Client: Which surface of the target does this binder cover?

Consultant: A patch made mostly of loops on a bacterial abasic site processing protein, where aromatic side chains and prolines lie among charged groups. The binder is a 92-residue minibinder with two helices. All structures and outcomes here are computed, and none has been checked by experiment.

Client: Here is the target sequence: MCGRYSLGVSPEDLQDFFDLDRIPDSVPRYNIAPSTPVVAIRAIAGLRRADPLRWGLIPHWAKEARSGYSMINARAETVAIKPAFRDAFRRRRCLIPADGFYEWQARPGSRVKQPYFISRADGAPLAMAGLWERWRDPSGDVIESCAVIVTSANPLLRPIHDRMPVLLDPEQFEAWLDPSNGDTESLQGLLRPYPAEYLKAEPVSRSVNDPRHDDAALRDPQSDSESE

And here is the starting binder: GRIARLEKLIDIAYSILKRKMAGFQAEIAELQDQIDRVYEYGPPESKATQLLLAFLKRRKKNAEEEADRVEDIFYLILSALEDELQEEYAKQ

Here is the predicted structure of the unmutated complex.
Amino acid sequence: MCGRYSLGVSPEDLQDFFDLDRIPDSVPRYNIAPSTPVVAIRAIAGLRRADPLRWGLIPHWAKEARSGYSMINARAETVAIKPAFRDAFRRRRCLIPADGFYEWQARPGSRVKQPYFISRADGAPLAMAGLWERWRDPSGDVIESCAVIVTSANPLLRPIHDRMPVLLDPEQFEAWLDPSNGDTESLQGLLRPYPAEYLKAEPVSRSVNDPRHDDAALRDPQSDSESE
Amino acid sequence: GRIARLEKLIDIAYSILKRKMAGFQAEIAELQDQIDRVYEYGPPESKATQLLLAFLKRRKKNAEEEADRVEDIFYLILSALEDELQEEYAKQ
Repeated sequence: MCGRYSLGVSPEDLQDFFDLDRIPDSVPRYNIAPSTPVVAIRAIAGLRRADPLRWGLIPHWAKEARSGYSMINARAETVAIKPAFRDAFRRRRCLIPADGFYEWQARPGSRVKQPYFISRADGAPLAMAGLWERWRDPSGDVIESCAVIVTSANPLLRPIHDRMPVLLDPEQFEAWLDPSNGDTESLQGLLRPYPAEYLKAEPVSRSVNDPRHDDAALRDPQSDSESE
Repeated sequence: GRIARLEKLIDIAYSILKRKMAGFQAEIAELQDQIDRVYEYGPPESKATQLLLAFLKRRKKNAEEEADRVEDIFYLILSALEDELQEEYAKQ
């Protein structure tokens, strides 16, 4: 399960990298967890727009938003056919920007999992493929929510964790974001593990374990934390 | 009336789904904890360690697959019930 990431990218750099219609109203967050609003990018009226969407997709039949049923990940292998995701896959795709994401490695002979921060080797932002949904309660209040699409780990991630987010390149953004693009076979083809040679994985402090910790140093590489 | 019956049935189905999914989450978490403890204490070269990990990982995969099936079935049930409810409201 991919459930923690960082977005320390400036609003100006987000606008430039994603070709957004305006500078987004975002602040750096270095330990983003489920059930919180996250930056999600959608094509609306032909423009790319960044909006806050709750991480944890809420089905249209849900009775409640806060303590109700929600889904933070969608598996790439079944996303096109699974009832919860197939309509969103066809019509409601998004990008979820990050500067990197965290995964925890179980190690033989240790009680403690080692967190790693995974990011692009060239320092550019990541674009995680996502799905979104709009839920309206009986009072008319609207909640928009999202899920990250996950796939099997590439060779870099495999020693750390068996899943990773689907990551897309800029030349794929137009086809992915276009809500009228019904070529789900072509879109399914995008949902493969990202090539390992473009990523790096660095061990980080276990301070990231507490989602209330939110500082840029959480991403700093360090030696194995066995010394506590 | 029919609206009240449909609303009650939706509440029942939603309650069953929430309970079942919480049960699967707890089972999967316990199996993962057992896997983690085998990694902590088991000699990695031991045949017994490898067999125990395979058993636990298979059990975890089976629970995850059952959770997926239950989620799919109840999503279809709840979607269909909501559609019927909206049709009944449209008759008023």

How does E71F, in the binder's second helix, fare?

Consultant: It ranks far lower than the start. Binder Glu71 lies against target Tyr69, hydrogen-bonds to it and forms a salt bridge with target Lys82. Phenylalanine can make neither polar interaction, which may matter in this background, but the variant has no reliable pose to inspect.

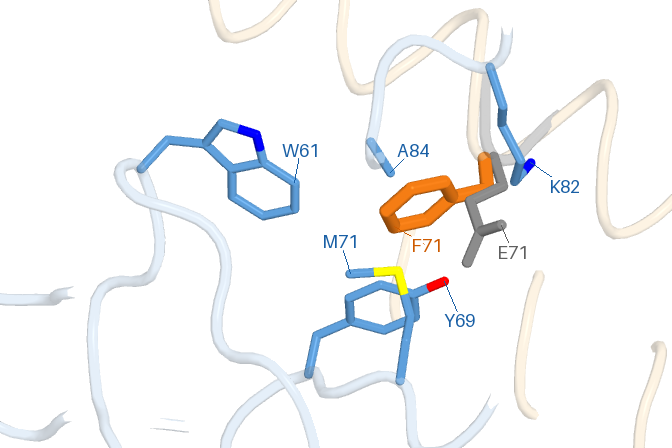
E71F overlaid on the earlier pose near target Tyr69, Met71 and Lys82, with the old side chain gray, the new one orange and target residues blue. Here and below, any dashes link polar atoms that lie close in one sampled model; the description keeps to bonds found in a majority of the models.

Client: What about E71D with Y75I, on the same helix?

Consultant: That pair also ranks far lower, and its placement is uncertain. Aspartate keeps the charge of Glu71 with less reach. Isoleucine removes the ring of binder Tyr75, which rests against target Pro59, Trp61, Pro83 and Ala84. Either edit could be responsible.

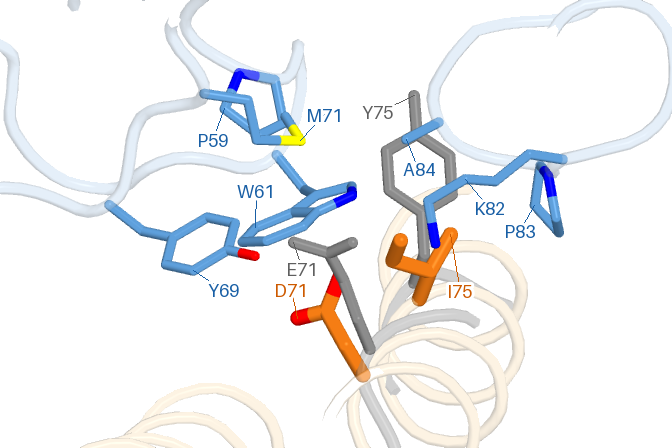
E71D and Y75I overlaid on the earlier pose, with target Trp61, Tyr69, Lys82 and Pro83.

Client: And E40N in the first helix, together with E71K?

Consultant: Far lower again, with no dependable pose. Binder Glu40 sits against target Ser110 and Arg111, which a shorter asparagine might miss. Lysine at 71 would put a positive charge near target Lys82, so repulsion is plausible, though the two effects can't be separated.

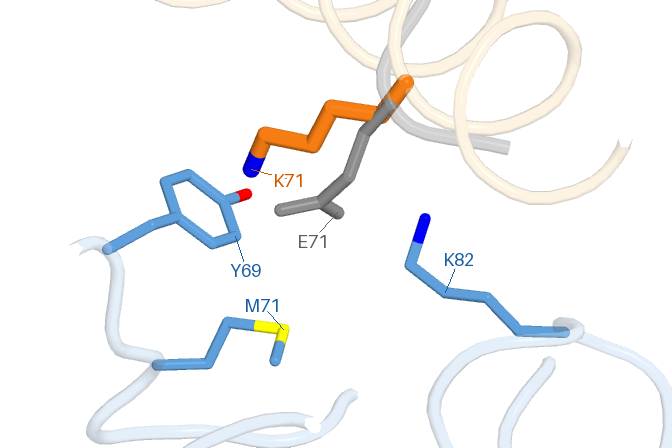
E71K overlaid on the earlier pose, beside target Tyr69, Met71 and Lys82.

Client: What does E82Y do, further along the second helix?

Consultant: It ranks far below the start, which remains the running best. Binder Glu82 has no lasting contact with the target, and the variant can't be placed with confidence. The contacts don't explain this drop.

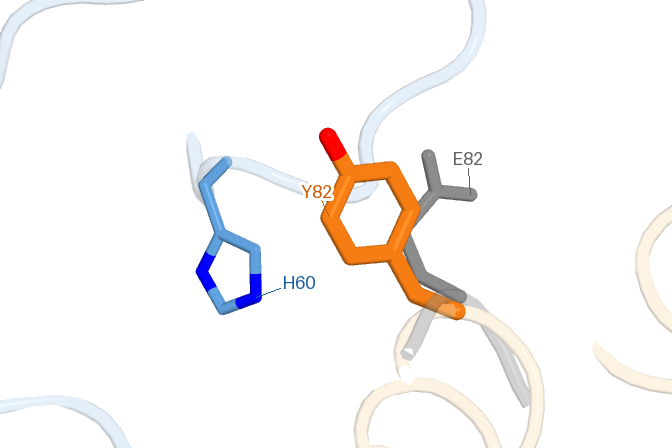
E82Y overlaid on the earlier pose, near target His60.

Client: Suppose E82Y comes with L17W in the first helix.

Consultant: That variant ranks higher and becomes the running best, so both edits carry forward. Binder Trp17 lies against target Trp61, as leucine does in the start, while binder Tyr82 now meets target His60 and Trp61. Elsewhere, binder Pro44 gains contact with target Pro108, binder Tyr14 loses its hydrogen bond to the backbone of target Tyr69, and binder Glu71 loses its salt bridge.

Since E82Y alone ranks far lower, L17W makes the difference when Tyr82 is present. Perhaps the larger side chain helps seat both helices around target Trp61. Its effect alone is unknown.

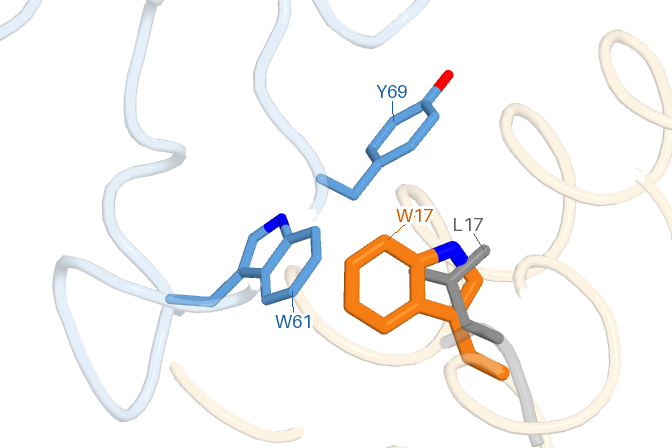
L17W with target Trp61 and Tyr69.

Client: From there, how do W17M and E40W compare?

Consultant: They rank about the same, and neither is kept. Binder Met17 still touches target Trp61 and also reaches Tyr69. Binder Trp40 gives up the glutamate's salt bridge to target Arg111 but lies along Gly109, Ser110 and Arg111. Position 17 may not strictly need a ring, although the edits could offset each other.

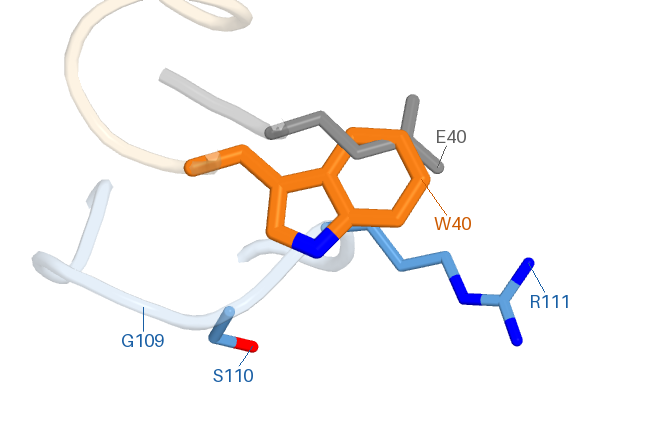
E40W with target Gly109, Ser110 and Arg111.

Client: What about P44T, in the binder's connecting loop?

Consultant: The ranking is essentially unchanged, and proline stays. Either residue contacts target Pro108, which suggests that this contact doesn't depend on the proline ring.

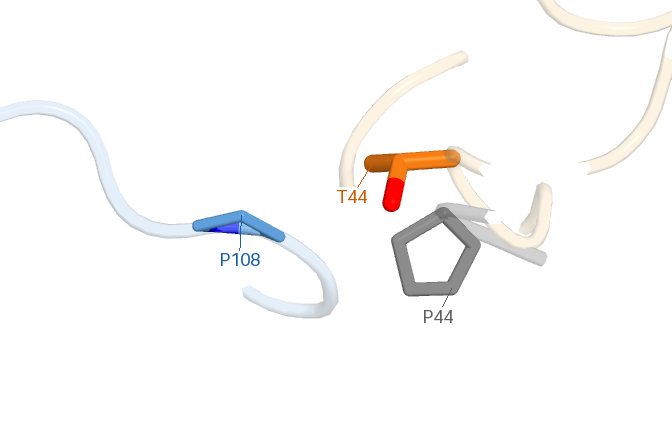
P44T beside target Pro108.

Client: And D11Y with L76N, one on each helix?

Consultant: They rank far lower, leaving no trustworthy pose. Tyrosine removes the charge that pairs binder Asp11 with target Lys63. Asparagine puts a polar amide where binder Leu76 rests on target Pro83. Both are plausible costs, and neither is isolated.

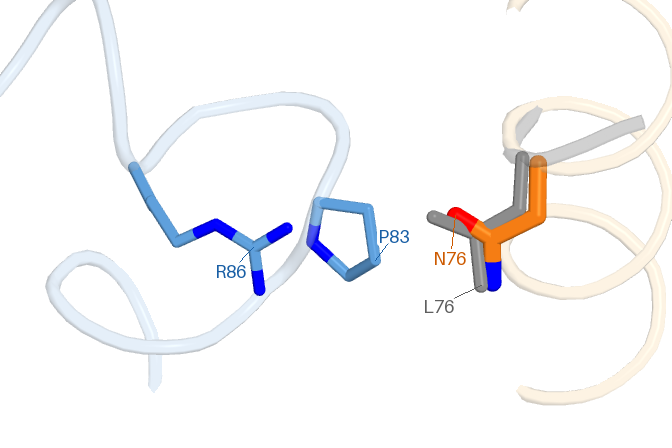
L76N with target Pro83 and Arg86.

Client: How does S79Y in the second helix turn out?

Consultant: It ranks far below the running best. Binder Ser79 only grazes target His60 and Trp61. There may be too little room for a tyrosine there, but without a reliable pose, crowding is only an inference.

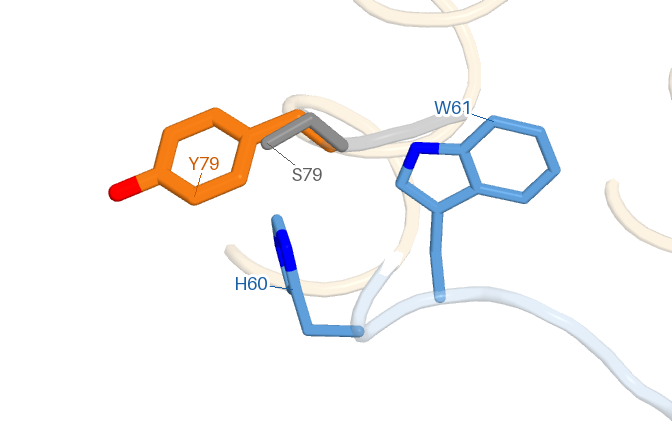
S79Y overlaid on the earlier pose, with target His60 and Trp61.

Client: What about L78V, next door?

Consultant: This ranks far lower too, and the binder's position is uncertain. Binder Leu78 nestles against target Trp61. Valine is also hydrophobic, but it is shorter and less suited to a helix, so it may miss the ring or unsettle the local structure.

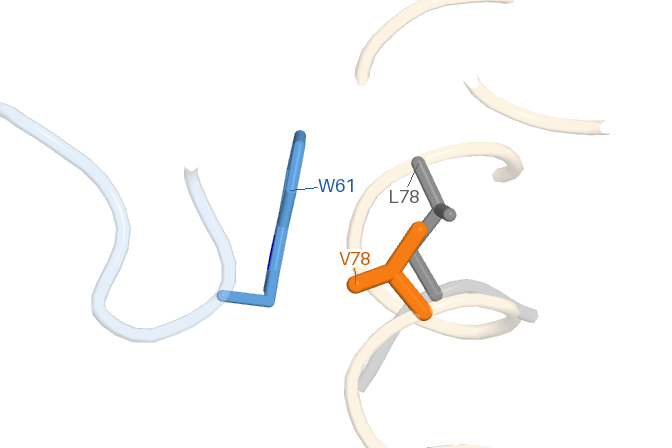
L78V overlaid on the earlier pose, beside target Trp61.

Client: And D36S combined with Y75F?

Consultant: That variant ranks lower. Neither aspartate nor serine at binder position 36, in the first helix, holds a steady contact in this background. Binder Phe75 keeps the tyrosine's partners, target Pro59, Trp61, Pro83 and Ala84. The lost hydroxyl or the lost charge could matter, but the contacts don't reveal a cause.

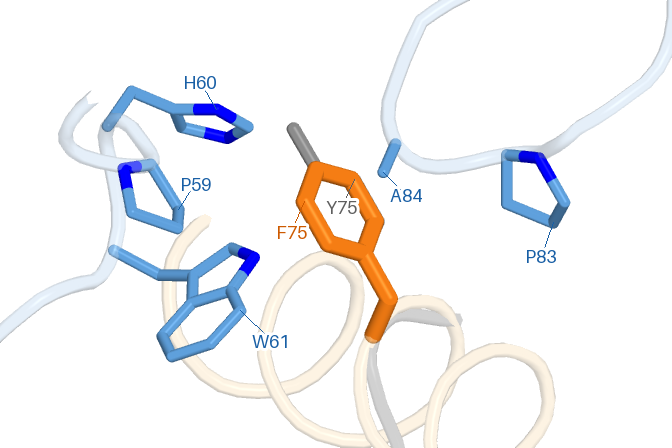
Y75F among target Pro59, His60, Trp61, Pro83 and Ala84.

Client: What happens with Y39R, near the end of the first helix?

Consultant: It ranks far lower, with no convincing placement. Binder Tyr39 makes a backbone-to-backbone hydrogen bond with target Gly109. Arginine has the same backbone groups, so that bond alone doesn't explain the result. The ring may help hold this segment in position.

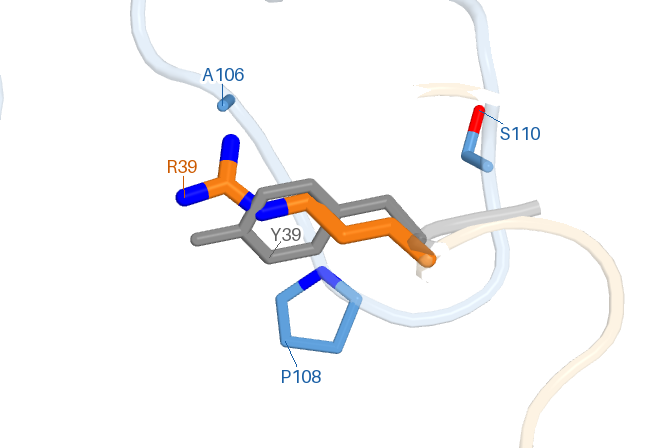
Y39R overlaid on the earlier pose, with target Ala106, Pro108 and Ser110.

Client: How about D11F with W17V?

Consultant: The pair ranks far lower and can't be reliably positioned. Phenylalanine can't replace the salt bridge from binder Asp11 to target Lys63, and valine offers target Trp61 much less surface than tryptophan. Both variants lacking Asp11 fall sharply, though each carries another edit.

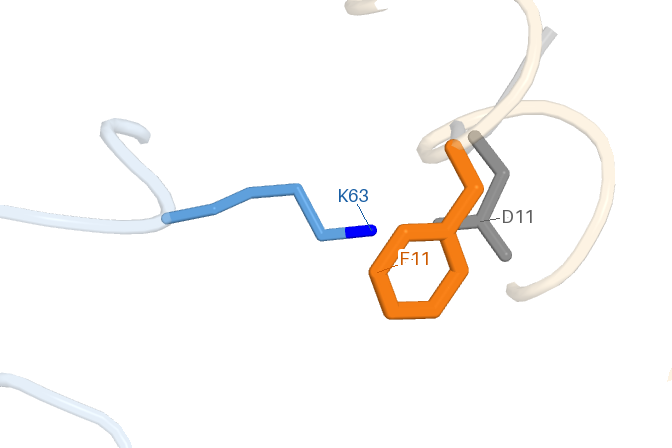
D11F overlaid on the earlier pose, near target Lys63.

Client: What does E71F do on the current running best?

Consultant: Here it ranks higher, and it is carried forward. Binder Phe71 gives up the hydrogen bond to target Tyr69 but lies against both Tyr69 and Met71, suitable neighbours for a nonpolar ring. Binder Ser79 gains a hydrogen bond to target Trp61. Target Lys82 gains contact with binder Asp72 and loses a salt bridge to binder Asp68.

The same edit ranks far lower on the start. With Trp17 and Tyr82 present, Glu71 already lacks its salt bridge, so replacing it probably costs less.

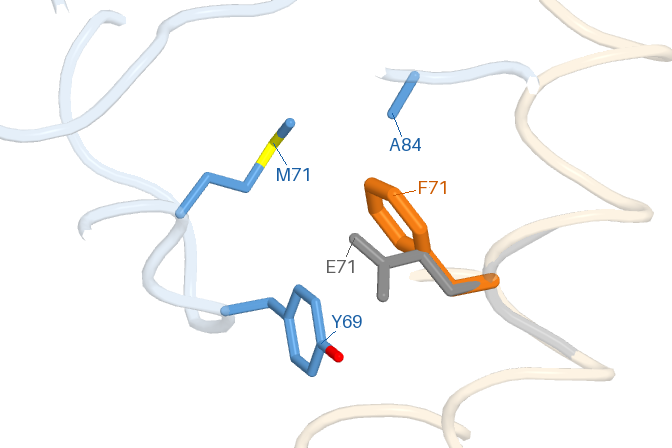
E71F with target Tyr69, Met71 and Ala84.

Client: And R37D, in the first helix?

Consultant: It ranks about level, so the running best stays. Binder Arg37 sits near the equally positive target Arg111, and aspartate turns that into a salt bridge. The bridge from binder Asp68 also returns. However, binder Tyr14 loses contact with target Ala62, as does binder Gln25 with target Tyr69, which may cancel the gains.

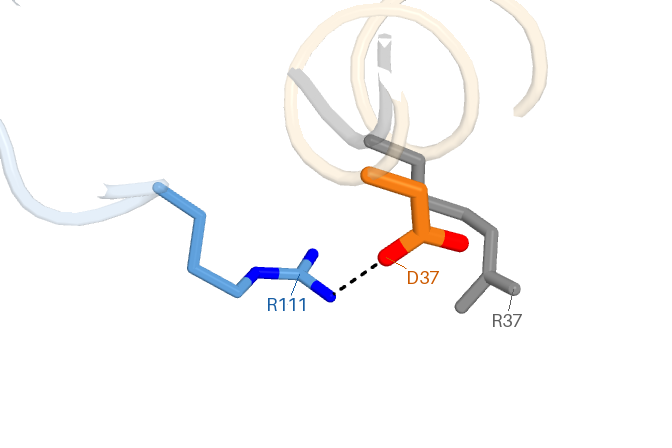
R37D beside target Arg111.

Client: What about Y14W, earlier in that helix?

Consultant: That ranks far lower. Binder Tyr14 touches target Trp61, Ala62 and Lys63, while tryptophan trades Ala62 for Tyr69. Binder Trp17 shifts from target Ser67 to Tyr69, and binder Gln25 loses both its contact with Tyr69 and its hydrogen bond to the backbone of target Gly68. The bigger ring seems to disturb its neighbours' fit along this loop.

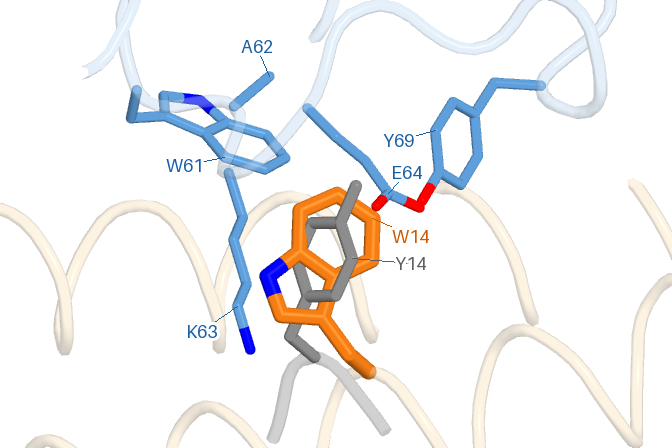
Y14W with target Trp61, Ala62, Lys63, Glu64 and Tyr69.

Client: How does I10N fare together with R37D?

Consultant: The pair ranks higher, and both edits are kept. Binder Asp37 again replaces a like-charge encounter with a salt bridge to target Arg111, and binder Glu40 gains a hydrogen bond to that arginine's backbone. As with R37D alone, binder Asp68 regains its bridge and Gln25 leaves target Tyr69.

Because R37D alone ranks level, I10N appears to tip the balance. Yet isoleucine and asparagine at this first-helix position both merely brush target Lys63, so direct contacts don't explain its contribution.

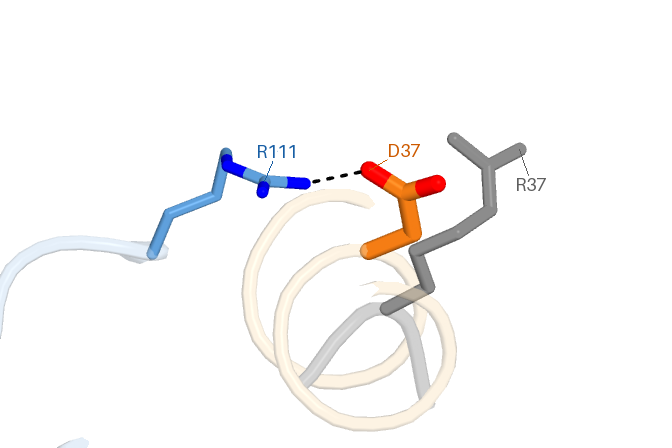
R37D with target Arg111.

Client: Which design is best overall?

Consultant: This last variant, carrying I10N, L17W, R37D, E71F and E82Y. It ranks far higher than the start, and its interface is predicted with confidence.

Its sequence is: GRIARLEKLNDIAYSIWKRKMAGFQAEIAELQDQIDDVYEYGPPESKATQLLLAFLKRRKKNAEEEADRVFDIFYLILSALYDELQEEYAKQ

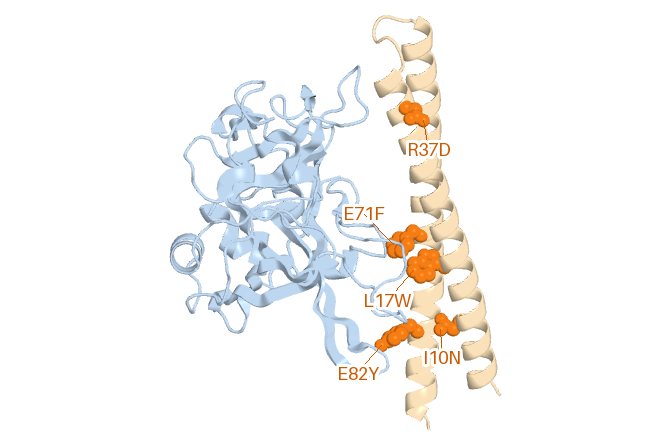
The whole final complex, with the target pale blue, the binder pale orange and side chains that differ from the start as orange spheres.

Client: So what does this target want from a binder?

Consultant: The predictions favor aromatic and hydrophobic side chains around target Trp61, supplied by binder Tyr14, Trp17, Tyr75, Leu78 and Tyr82. Nearby, binder Met21 and Phe71 cover target Tyr69, and binder Leu76 covers target Pro83. Context matters: Tyr82 is favored together with Trp17, and Phe71 once both are present.

Around that core they favor complementary charges: binder Asp11 for target Lys63, binder Lys18 for target Glu64, binder Asp68 and Asp72 for target Lys82, and binder Asp33 and Asp37 for target Arg111. They also favor Asn10 alongside Asp37, and keeping binder Tyr39, whose backbone pairs with target Gly109 and Ser110.

On the binder, they argue against tryptophan at 14, arginine at 39, valine at 78 and tyrosine at 79. Replacing Asp11, Tyr75 or Leu76 also looks risky, though that evidence comes only from paired edits.